# Substitutions in a minibinder against tRNA-dihydrouridine(20/20a) synthase

The surface covered by this minibinder on its target, tRNA-dihydrouridine(20/20a) synthase, consisted largely of loops, with hydrophobic patches lying among polar and charged side chains. All structures and binding outcomes here were predicted by computer, not measured.

Target sequence: MNVNKTAPNGAETRANQGSQANKPSRRMSVAPMLDWTDRHYRYFARQITRHTWLYTEMVTTGALLNGDVARHLRFDEAEHPVALQLGGSEPSELAACAKLAQEWGYDEVNLNVGCPSERVQKGAFGACLMAEPQLVSDCVKAMRDAVEIDVTVKHRIGIDQIEHYDYLREFVDTVAEAGCHTFIVHARNAILKGLSPKENREIPPLKYDYVYRLKRERPDLEILINGGVKTNAEIAEHLKHVDGVMVGREAYHNPWLMAEWDALFYGDAAAGPEREAVVDAMMPYVTARLGDGSNVRHIARHILGLFQGLPGARNWRRMLSDAKLLDGADAGLLRQAYEATQAGRRS

Starting binder sequence: GVTKGELKARFEKLIYFLFQNPDMAGDPEAKELANRMLKSILNEIARIFPELPRARGLTMKDIDEFLKWARKNKKPLSLDGFIEWIKEKLR

Structure prediction before any mutation:
């Protein structure tokens, strides 16, 4: 399947037909995670949870404006509600990319405030966008003026030594002036000093209380909390204080965490999935992707955690990581790996 | 192969990733991903810029040096800036 199209959800001129359908709240979401939340992971996650918002890994404005748009923006209709996360700091470029997101049928475009600022990209010494609230506001305004879909931001609570709540609140107030309604807050400071990954820095503490306070003081805004969330009990506790929870690494490494989200957090009493049903749903997806140039390993790498915590999990991971088995494989390998998880039990 | 435009995008992604994960020592998965991204970028640089054959030998420590150099000299954190730095460092 070749998805190198300008507008996959309809005519090139109109991509927003049907995009105004009622969407689930952002009560649950999986964080954008570079190299992890590609379309294969998102399709897999959708087999486990129906209402959860899914985010692409970050796509830079340079990649979209100068590269193969379809390669970056293609997604399966099952992924809805789905959001495109953008990295960039130039308002006009972000506006152009937001328009592409709408044309491709995304439900939201999200600005990664953790990106280097325009000043750093152009050779000026600077910081991430978190340090430049007015520039973020200008970027959001430009994107909002270009599209009808939601424009949201994902940001931290502050930078380096700026750990006062007032900084977070002033940042949010500034960006809200541009009309931004939804803020996804990673509850740690950004660290700009020592940008090298080799520097040995203490990880800033999670300050969930700042995010809770922000929601209390700005109840008119949709506030999601992110950072360090690992259990459904923690999610339930956060949801007493904020509008939604965005889960990162745990949703990738232990994807079955998501299996209860529809029932617990959306009130959808429909039966949750069975692991075998997820395997069964993934097989035709794999077959289709082989037809369009992917291979099993590109998909298998994202589903290794499906049996985490269960007997047979090691066999599942081993078979789907074995280069000899992956070479030339088809969707049948998923079935074989599933059966290996069961045969070891003498079940 | 990867085009120069695609390589530019890959380099931008690495830089953005490093800004979001400044403490790699506490995060082995982020460190592994950063190293894989860098190795992929360096292999393509060596292919596209055959005058820089020793680019394959650079490590994440060299990215740290590049970032420090770029900050001091007010150079862009882009592929072009990185190539300029490599040419100065490896000449």
């Amino acid at each position: 399947m070749n998805v190198n199209k300008t507008a996959p959800n309809g005519a090139e001129t109109r991509a927003n037909q049907g995009s105004q359908a009622n969407k689930p709240s952002r009560r649950m979401s999986v964080a954008p995670m570079l190299d992890w939340t590609d379309r294969h992971y998102r399709y897999f996650a959708r087999q486990i949870t129906r209402h959860t918002w899914l985010y692409t890994e970050m796509v830079t404005t340079g990649a979209l404006l100068n590269g193969d748009v379809a390669r970056h923006l293609r997604f399966d209709e099952a992924e809805h509600p789905v959001a495109l996360q953008l990295g960039g700091s130039e308002p006009s470029e972000l506006a152009a990319c937001a328009k592409l997101a709408q044309e491709w049928g995304y439900d939201e475009v999200n600005l990664n405030v953790g990106c280097p600022s325009e000043r750093v990209q152009k050779g000026a010494f600077g910081a991430c966008l978190m340090a430049e609230p007015q520039l973020v506001s200008d970027c959001v305004k430009a994107m909002r003026d270009a599209v009808e879909i939601d424009v949201t931001v994902k940001h931290r609570i502050g930078i380096d030594q700026i750990e006062h709540y007032d900084y977070l609140r002033e940042f949010v107030d500034t960006v809200a002036e541009a009309g931004c309604h939804t803020f996804i807050v990673h509850a740690r400071n950004a660290i700009l000093k020592g940008l090298s990954p080799k520097e040995n820095r203490e990880i800033p503490p999670l300050k969930y209380d700042y995010v809770y306070r922000l929601k209390r003081e700005r109840p008119d805004l949709e506030i999601l909390i992110n950072g360090g969330v690992k259990t459904n009990a923690e999610i339930a506790e956060h949801l007493k204080h904020v509008d939604g929870v965005m889960v990162g690494r745990e949703a990738y490494h232990n994807p079955w965490l998501m299996a209860e989200w529809d029932a617990l957090f959306y009130g959808d009493a429909a039966a949750g999935p069975e692991r075998e049903a997820v395997v069964d749903a993934m097989m035709p997806y794999v077959t289709a992707r082989l037809g369009d140039g992917s291979n099993v390993r590109h998909i298998a790498r994202h589903i290794l955690g499906l049996f985490q915590g269960l007997p047979g999990a090691r066999n599942w991971r081993r078979m789907l990581s074995d280069a000899k088995l992956l070479d030339g494989a088809d969707a049948g390998l998923l079935r074989q790996a599933y059966e290996a998880t069961q045969a070891g039990r003498r079940s | 192969g990867v085009t120069k435009g695609e390589l530019k995008a890959r380099f931008e992604k690495l830089i953005y990733f490093l800004f979001q994960n400044p403490d790699m020592a506490g995060d082995p998965e982020a460190k592994e991903l950063a190293n894989r991204m860098l190795k992929s970028i360096l292999n393509e640089i060596a292919r596209i810029f055959p005058e820089l054959p020793r680019a394959r030998g650079l490590t994440m420590k060299d990215i740290d040096e590049f970032l420090k150099w770029a900050r001091k000299n007010k150079k862009p954190l882009s592929l072009d800036g990185f190539i300029e730095w490599i040419k100065e460092k490896l000449r």

Binder helix 1, the following loop and helix 2 made most of the starting contacts, and helix 4 supplied the rest. Each mutant was made from, and compared with, the parent sequence, meaning the best binder up to that point.

## R36I/R71H

In binder helix 2, R36 formed a salt bridge with target D35 but also sat near the like charge of target R301. In helix 4, R71 rested on target F125. The pair of substitutions was predicted to be deleterious, and the binder could not be placed reliably. Losing the salt bridge may have outweighed any relief from repulsion.

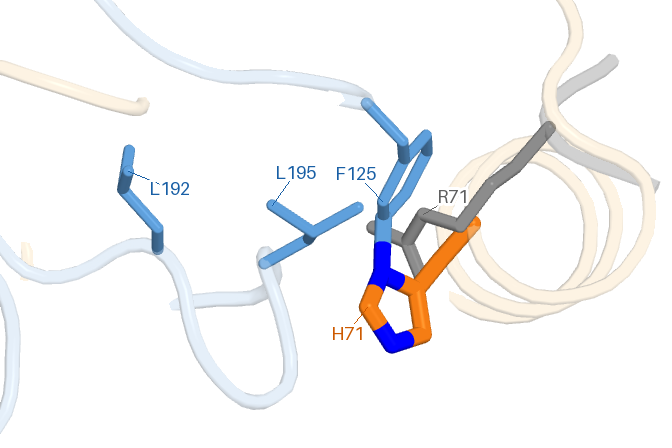
R71H near target F125, L192 and L195, with the old side chain gray, the new one orange and target residues blue. Dashes in these pictures mark polar contacts in a single prediction; the discussion ignores those that don't recur across predictions.

## E29G/K74D

Binder E29, in helix 2, lay against target W36 and hydrogen-bonded to target H253, while loop residue K74 grazed target G123. The modelled interface deteriorated sharply, leaving no dependable pose. Glycine removes the side chain and tends to loosen helices, so E29G was the likelier cause.

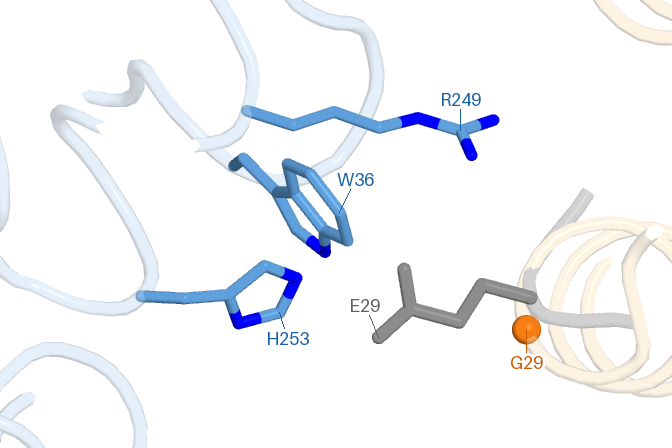
E29G beside target W36, R249 and H253.

## E12I/N21T

Binder E12, in helix 1, hydrogen-bonded to target T60, and loop residue N21 just reached target R249. This mutant was predicted to bind more weakly. Its placement was uncertain, but an isoleucine side chain cannot supply that hydrogen bond.

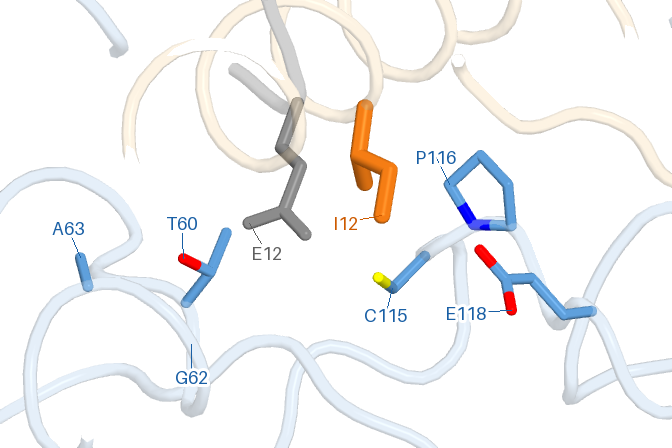
E12I near target T60, G62 and A63.

## K13W/E65Q

Binder K13, in helix 1, leaned on target L34, whereas E65 in helix 4 had no lasting contact. The combination was computed to be strongly unfavorable. No trustworthy pose emerged, so crowding by the bulky tryptophan remained only a possibility.

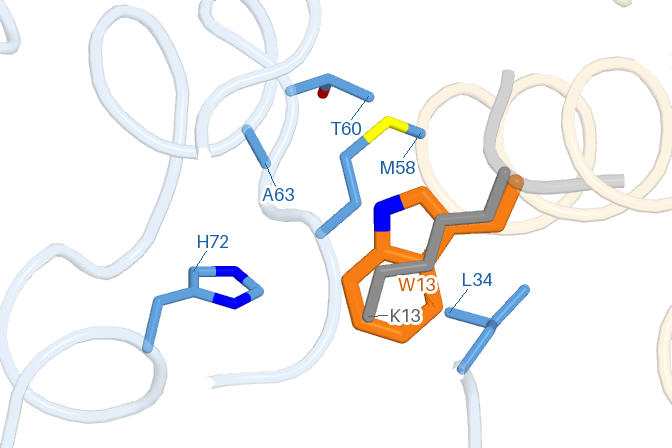
K13W near target L34, M58 and T60.

## Q20D/D23Y

Binder Q20, in helix 1, hydrogen-bonded to target N112 and had a backbone hydrogen bond with target R156. Loop residue D23 touched target I203. The modelled interface improved, and this mutant became the parent sequence.

D20 kept the backbone bond and added a salt bridge to target R156, while Y23 spread across target I203 and P204. Both the charge pairing and the ring on a nonpolar patch plausibly helped, though their effects were not separated.

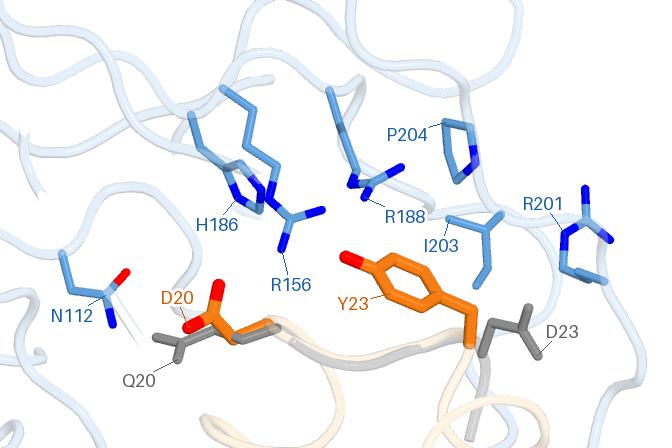
Q20D/D23Y with target N112, R156, I203 and P204.

## E12R/M60Q

Binder E12 touched and hydrogen-bonded to target T60, and M60 in helix 4 lay on target P197. These substitutions were predicted to destabilize the complex greatly, and the binding geometry was unresolved. A longer, oppositely charged residue may have fitted poorly beside target T60, although losing methionine could also have mattered.

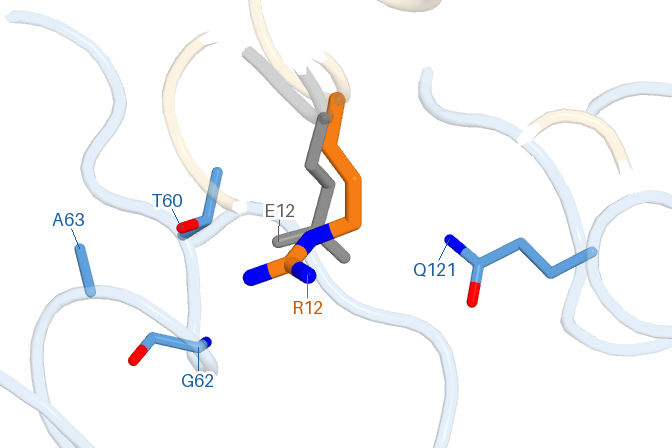
E12R overlaid on the parent's pose, near target T60, A63 and Q121.

## K13R/E29P

Binder K13 contacted target L34, while E29 met target W36 and H253, hydrogen-bonding to the histidine. Weaker binding was predicted. R13 kept its contact and gained a salt bridge to target E57, but P29 retained only target W36. The lost hydrogen bond, or proline's strain on helix 2, probably outweighed the gain.

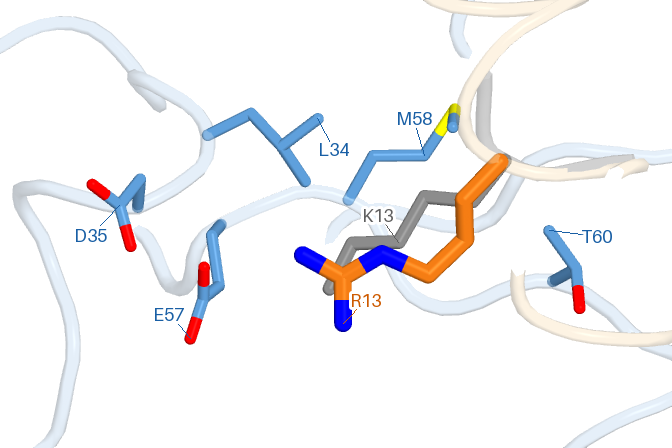
K13R with target L34, D35 and E57.

## Y16F/G26K

Binder Y16, in helix 1, nestled among target M58, T60, G87, C115 and P116. Loop residue G26 had no consistent partner. The substitutions were predicted to be beneficial, and both were carried forward.

F16 kept those neighbours and added target Q121, while K26 reached target I203. Elsewhere, binder F19 met target V120, D20 hydrogen-bonded to target N112, and L77 formed a backbone-to-backbone hydrogen bond with target Q121. Removing a hydroxyl may have suited the largely nonpolar pocket, and lysine's long chain may have added useful packing.

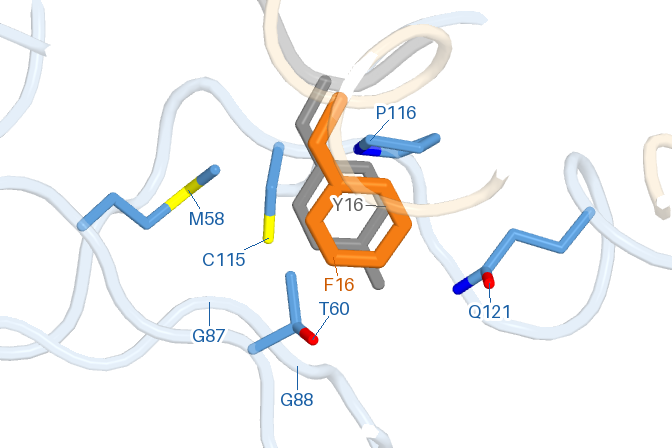
Y16F among target M58, T60, C115, P116 and Q121.

## E6K/K26E

Binder E6, in helix 1, brushed the target's own R71, and K26 lay against target I203. The two charge reversals were computed to be unfavorable. K6 held no steady contact, E26 still touched target I203, and binder D64 gained a hydrogen bond to the backbone of target S196. These contacts did not readily explain the result.

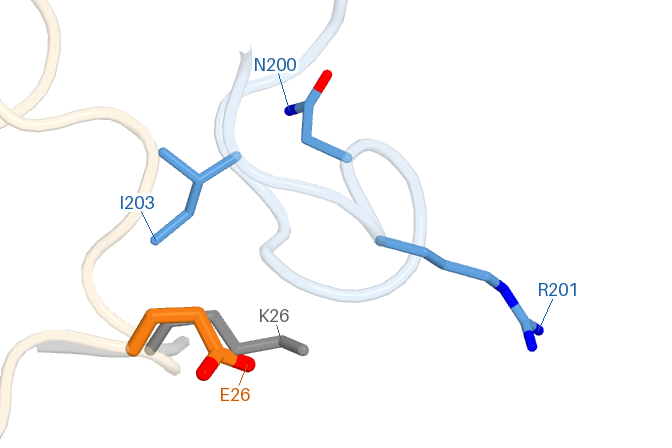
K26E near target N200, R201 and I203.

## K13R/E29Q

Binder K13 rested on target L34. E29 now had a salt bridge to target R249, besides its contacts with target W36 and H253. The mutant was predicted to bind much more weakly.

R13 again paired with target E57, but Q29 kept only the hydrogen bond to target H253. Binder F19, P22 and L77 also lost contacts. Glutamine is close to glutamate in size but neutral, suggesting that the charge mattered, although K13R could have shared the blame.

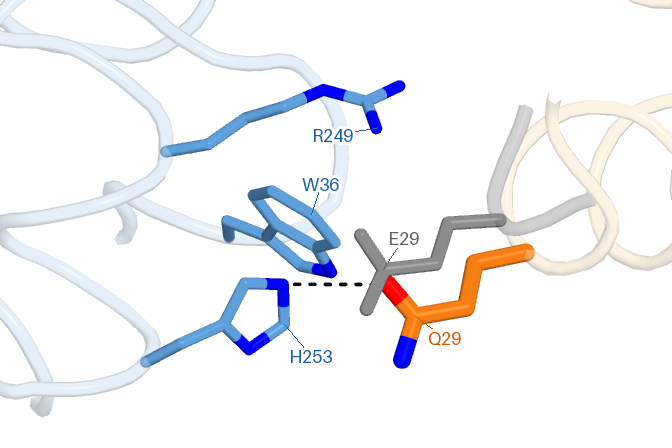
E29Q with target W36, R249 and H253.

## D20A/R71K

Binder D20 hydrogen-bonded to target N112 and R156, while R71 now only skimmed target G123, G126 and L195. Here the modelled interface deteriorated. A20 preserved the backbone bond with target R156 but lost target N112. Binder K71 and L77 met target F125, and L77 stopped packing against target Q121. The new packing apparently could not make up for the losses.

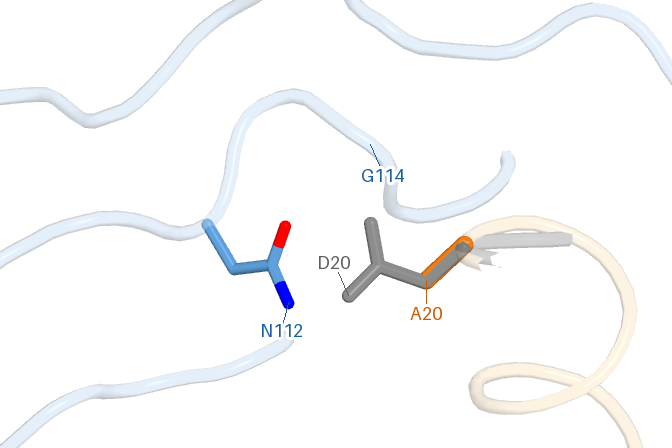
D20A beside target N112 and G114.

## K26D/L33F

Binder K26 touched target I203, and L33 in helix 2 covered target L34 and D35. The prediction was strongly deleterious. D26 stayed on target I203, but F33 lost target L34, and binder F16, F19 and P22 each lost a contact, despite gains at M24 and D64. The ring may have fitted poorly, or an acid at position 26 may have been unsuitable, as E6K/K26E also hinted.

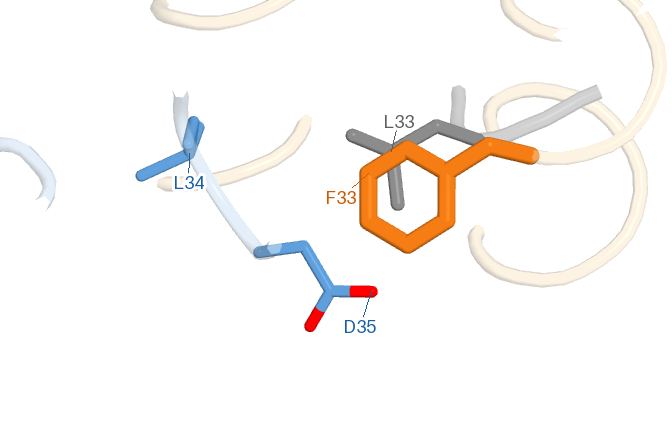
L33F beside target L34 and D35.

## E29S/D64E

Binder E29 engaged target W36, R249 and H253, whereas D64 in helix 4 lightly touched target L195, S196 and P197. The pair was predicted to destabilize the complex severely.

S29 scarcely reached target W36, and E64 remained peripheral. The binder shifted, costing E12 its hydrogen bond to target T60 and F16 its contacts with target T60 and Q121. Short, neutral serine probably could not hold helix 2 in place.

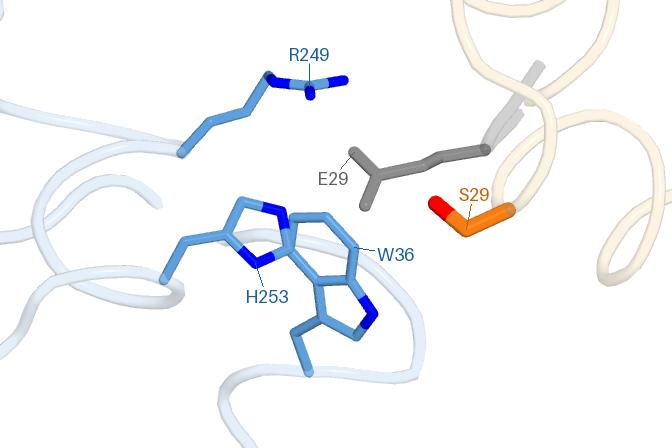
E29S near target W36, R249 and H253.

## M60E/L77F

Binder M60 no longer had a regular contact, but loop residue L77 lay against target V120 and Q121, sharing a backbone hydrogen bond with the latter. This mutant was computed to be highly unfavorable and could not be positioned with confidence. Phenylalanine may have disturbed the loop's fit, or the new charge may have unsettled helix 4.

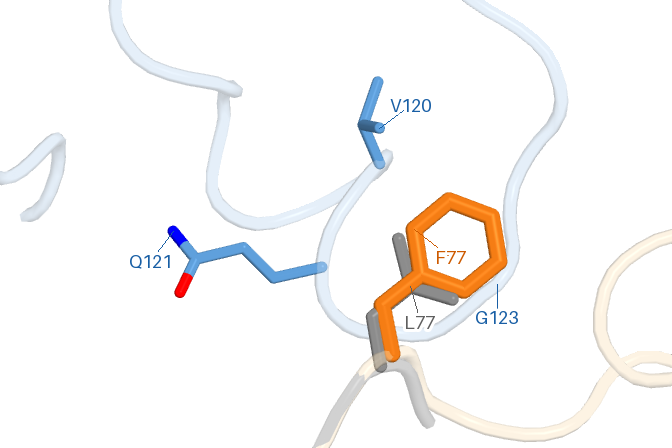
L77F overlaid on the parent's pose, near target V120, Q121 and G123.

## E12V/K61L

Binder E12 hydrogen-bonded to target T60, while K61 in helix 4 lacked a stable partner. The substitutions were predicted to be deleterious.

V12 touched target T60 without the bond, and L61 met target K198. The binder loop after helix 1 gained contacts with target R201, while F16, F19 and P22 lost others. As with earlier replacements of E12, losing the carboxylate was a plausible cause.

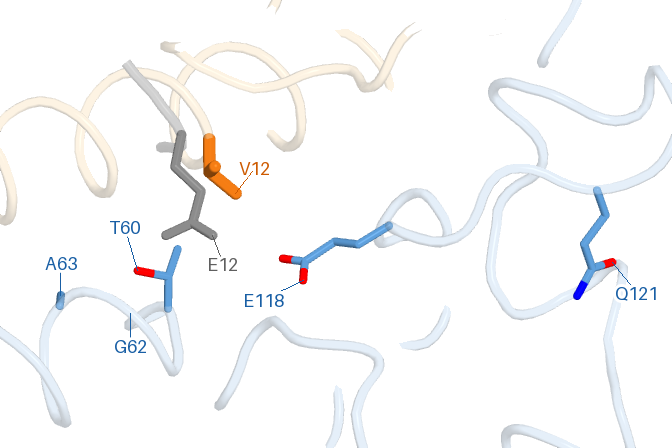
E12V near target T60, A63 and Q121.

## L67I/R71P

In binder helix 4, L67 rested on target L195, and R71 made glancing contacts with target G123, G126 and L195. The pair was predicted to stabilize the complex and entered the parent sequence.

I67 had no persistent contact, while P71 settled against target F125. Proline often disrupts helices, but here its compact nonpolar ring may have suited the aromatic surface. Neither substitution was tested alone.

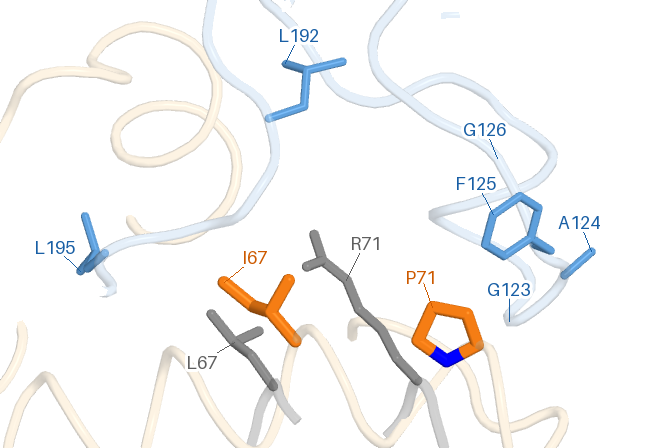
L67I/R71P near target G123, F125 and L195.

## P71I/K75R

Binder P71 sat against target F125, and loop residue K75 brushed target K122 and G123. The mutant was predicted to bind more weakly. Neither new residue kept a steady contact, and binder L77 lost its backbone bond to target Q121. Proline may have helped position the following loop as well as providing packing.

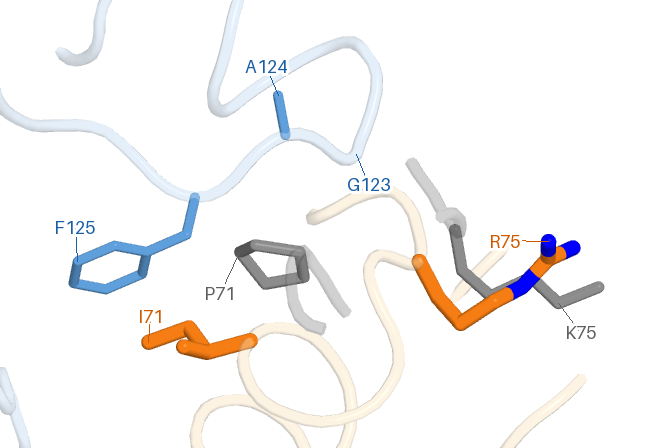
P71I/K75R near target G123, A124 and F125.

## The resulting design

The best design was Y16F/Q20D/D23Y/G26K/L67I/R71P. Its interface was modelled with confidence, and it was predicted to bind much more tightly than the starting binder.

Final binder sequence: GVTKGELKARFEKLIFFLFDNPYMAKDPEAKELANRMLKSILNEIARIFPELPRARGLTMKDIDEFIKWAPKNKKPLSLDGFIEWIKEKLR

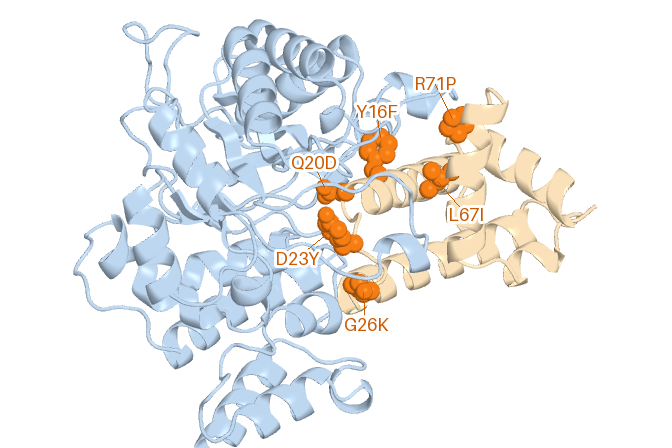
The whole final complex, with the target pale blue, the binder pale orange and side chains that differ from the start as orange spheres.

## What this target wants from a binder

The predictions favored an interface carried by binder helix 1, with phenylalanine at 16 in the pocket around target M58 and P116, glutamate at 12 for target T60, and aspartate at 20 near target N112 and R156. In helix 2, they favored glutamate at 29, whose length and charge suited target W36, R249 and H253. Binder K13, F17, L33 and M37 offered nonpolar surface to target L34, and R36 paired with target D35.

Around this core, the favored binder had tyrosine at 23 and lysine at 26 over target I203, proline at 71 against target F125, and leucine at 77 beside target V120 and Q121.

The predictions disfavored mutants that removed the acids at 12, 20 or 29, put an acid at 26, or introduced aromatic bulk at 13, 33 or 77. Because substitutions always came in pairs, each preference at a single position remained an inference.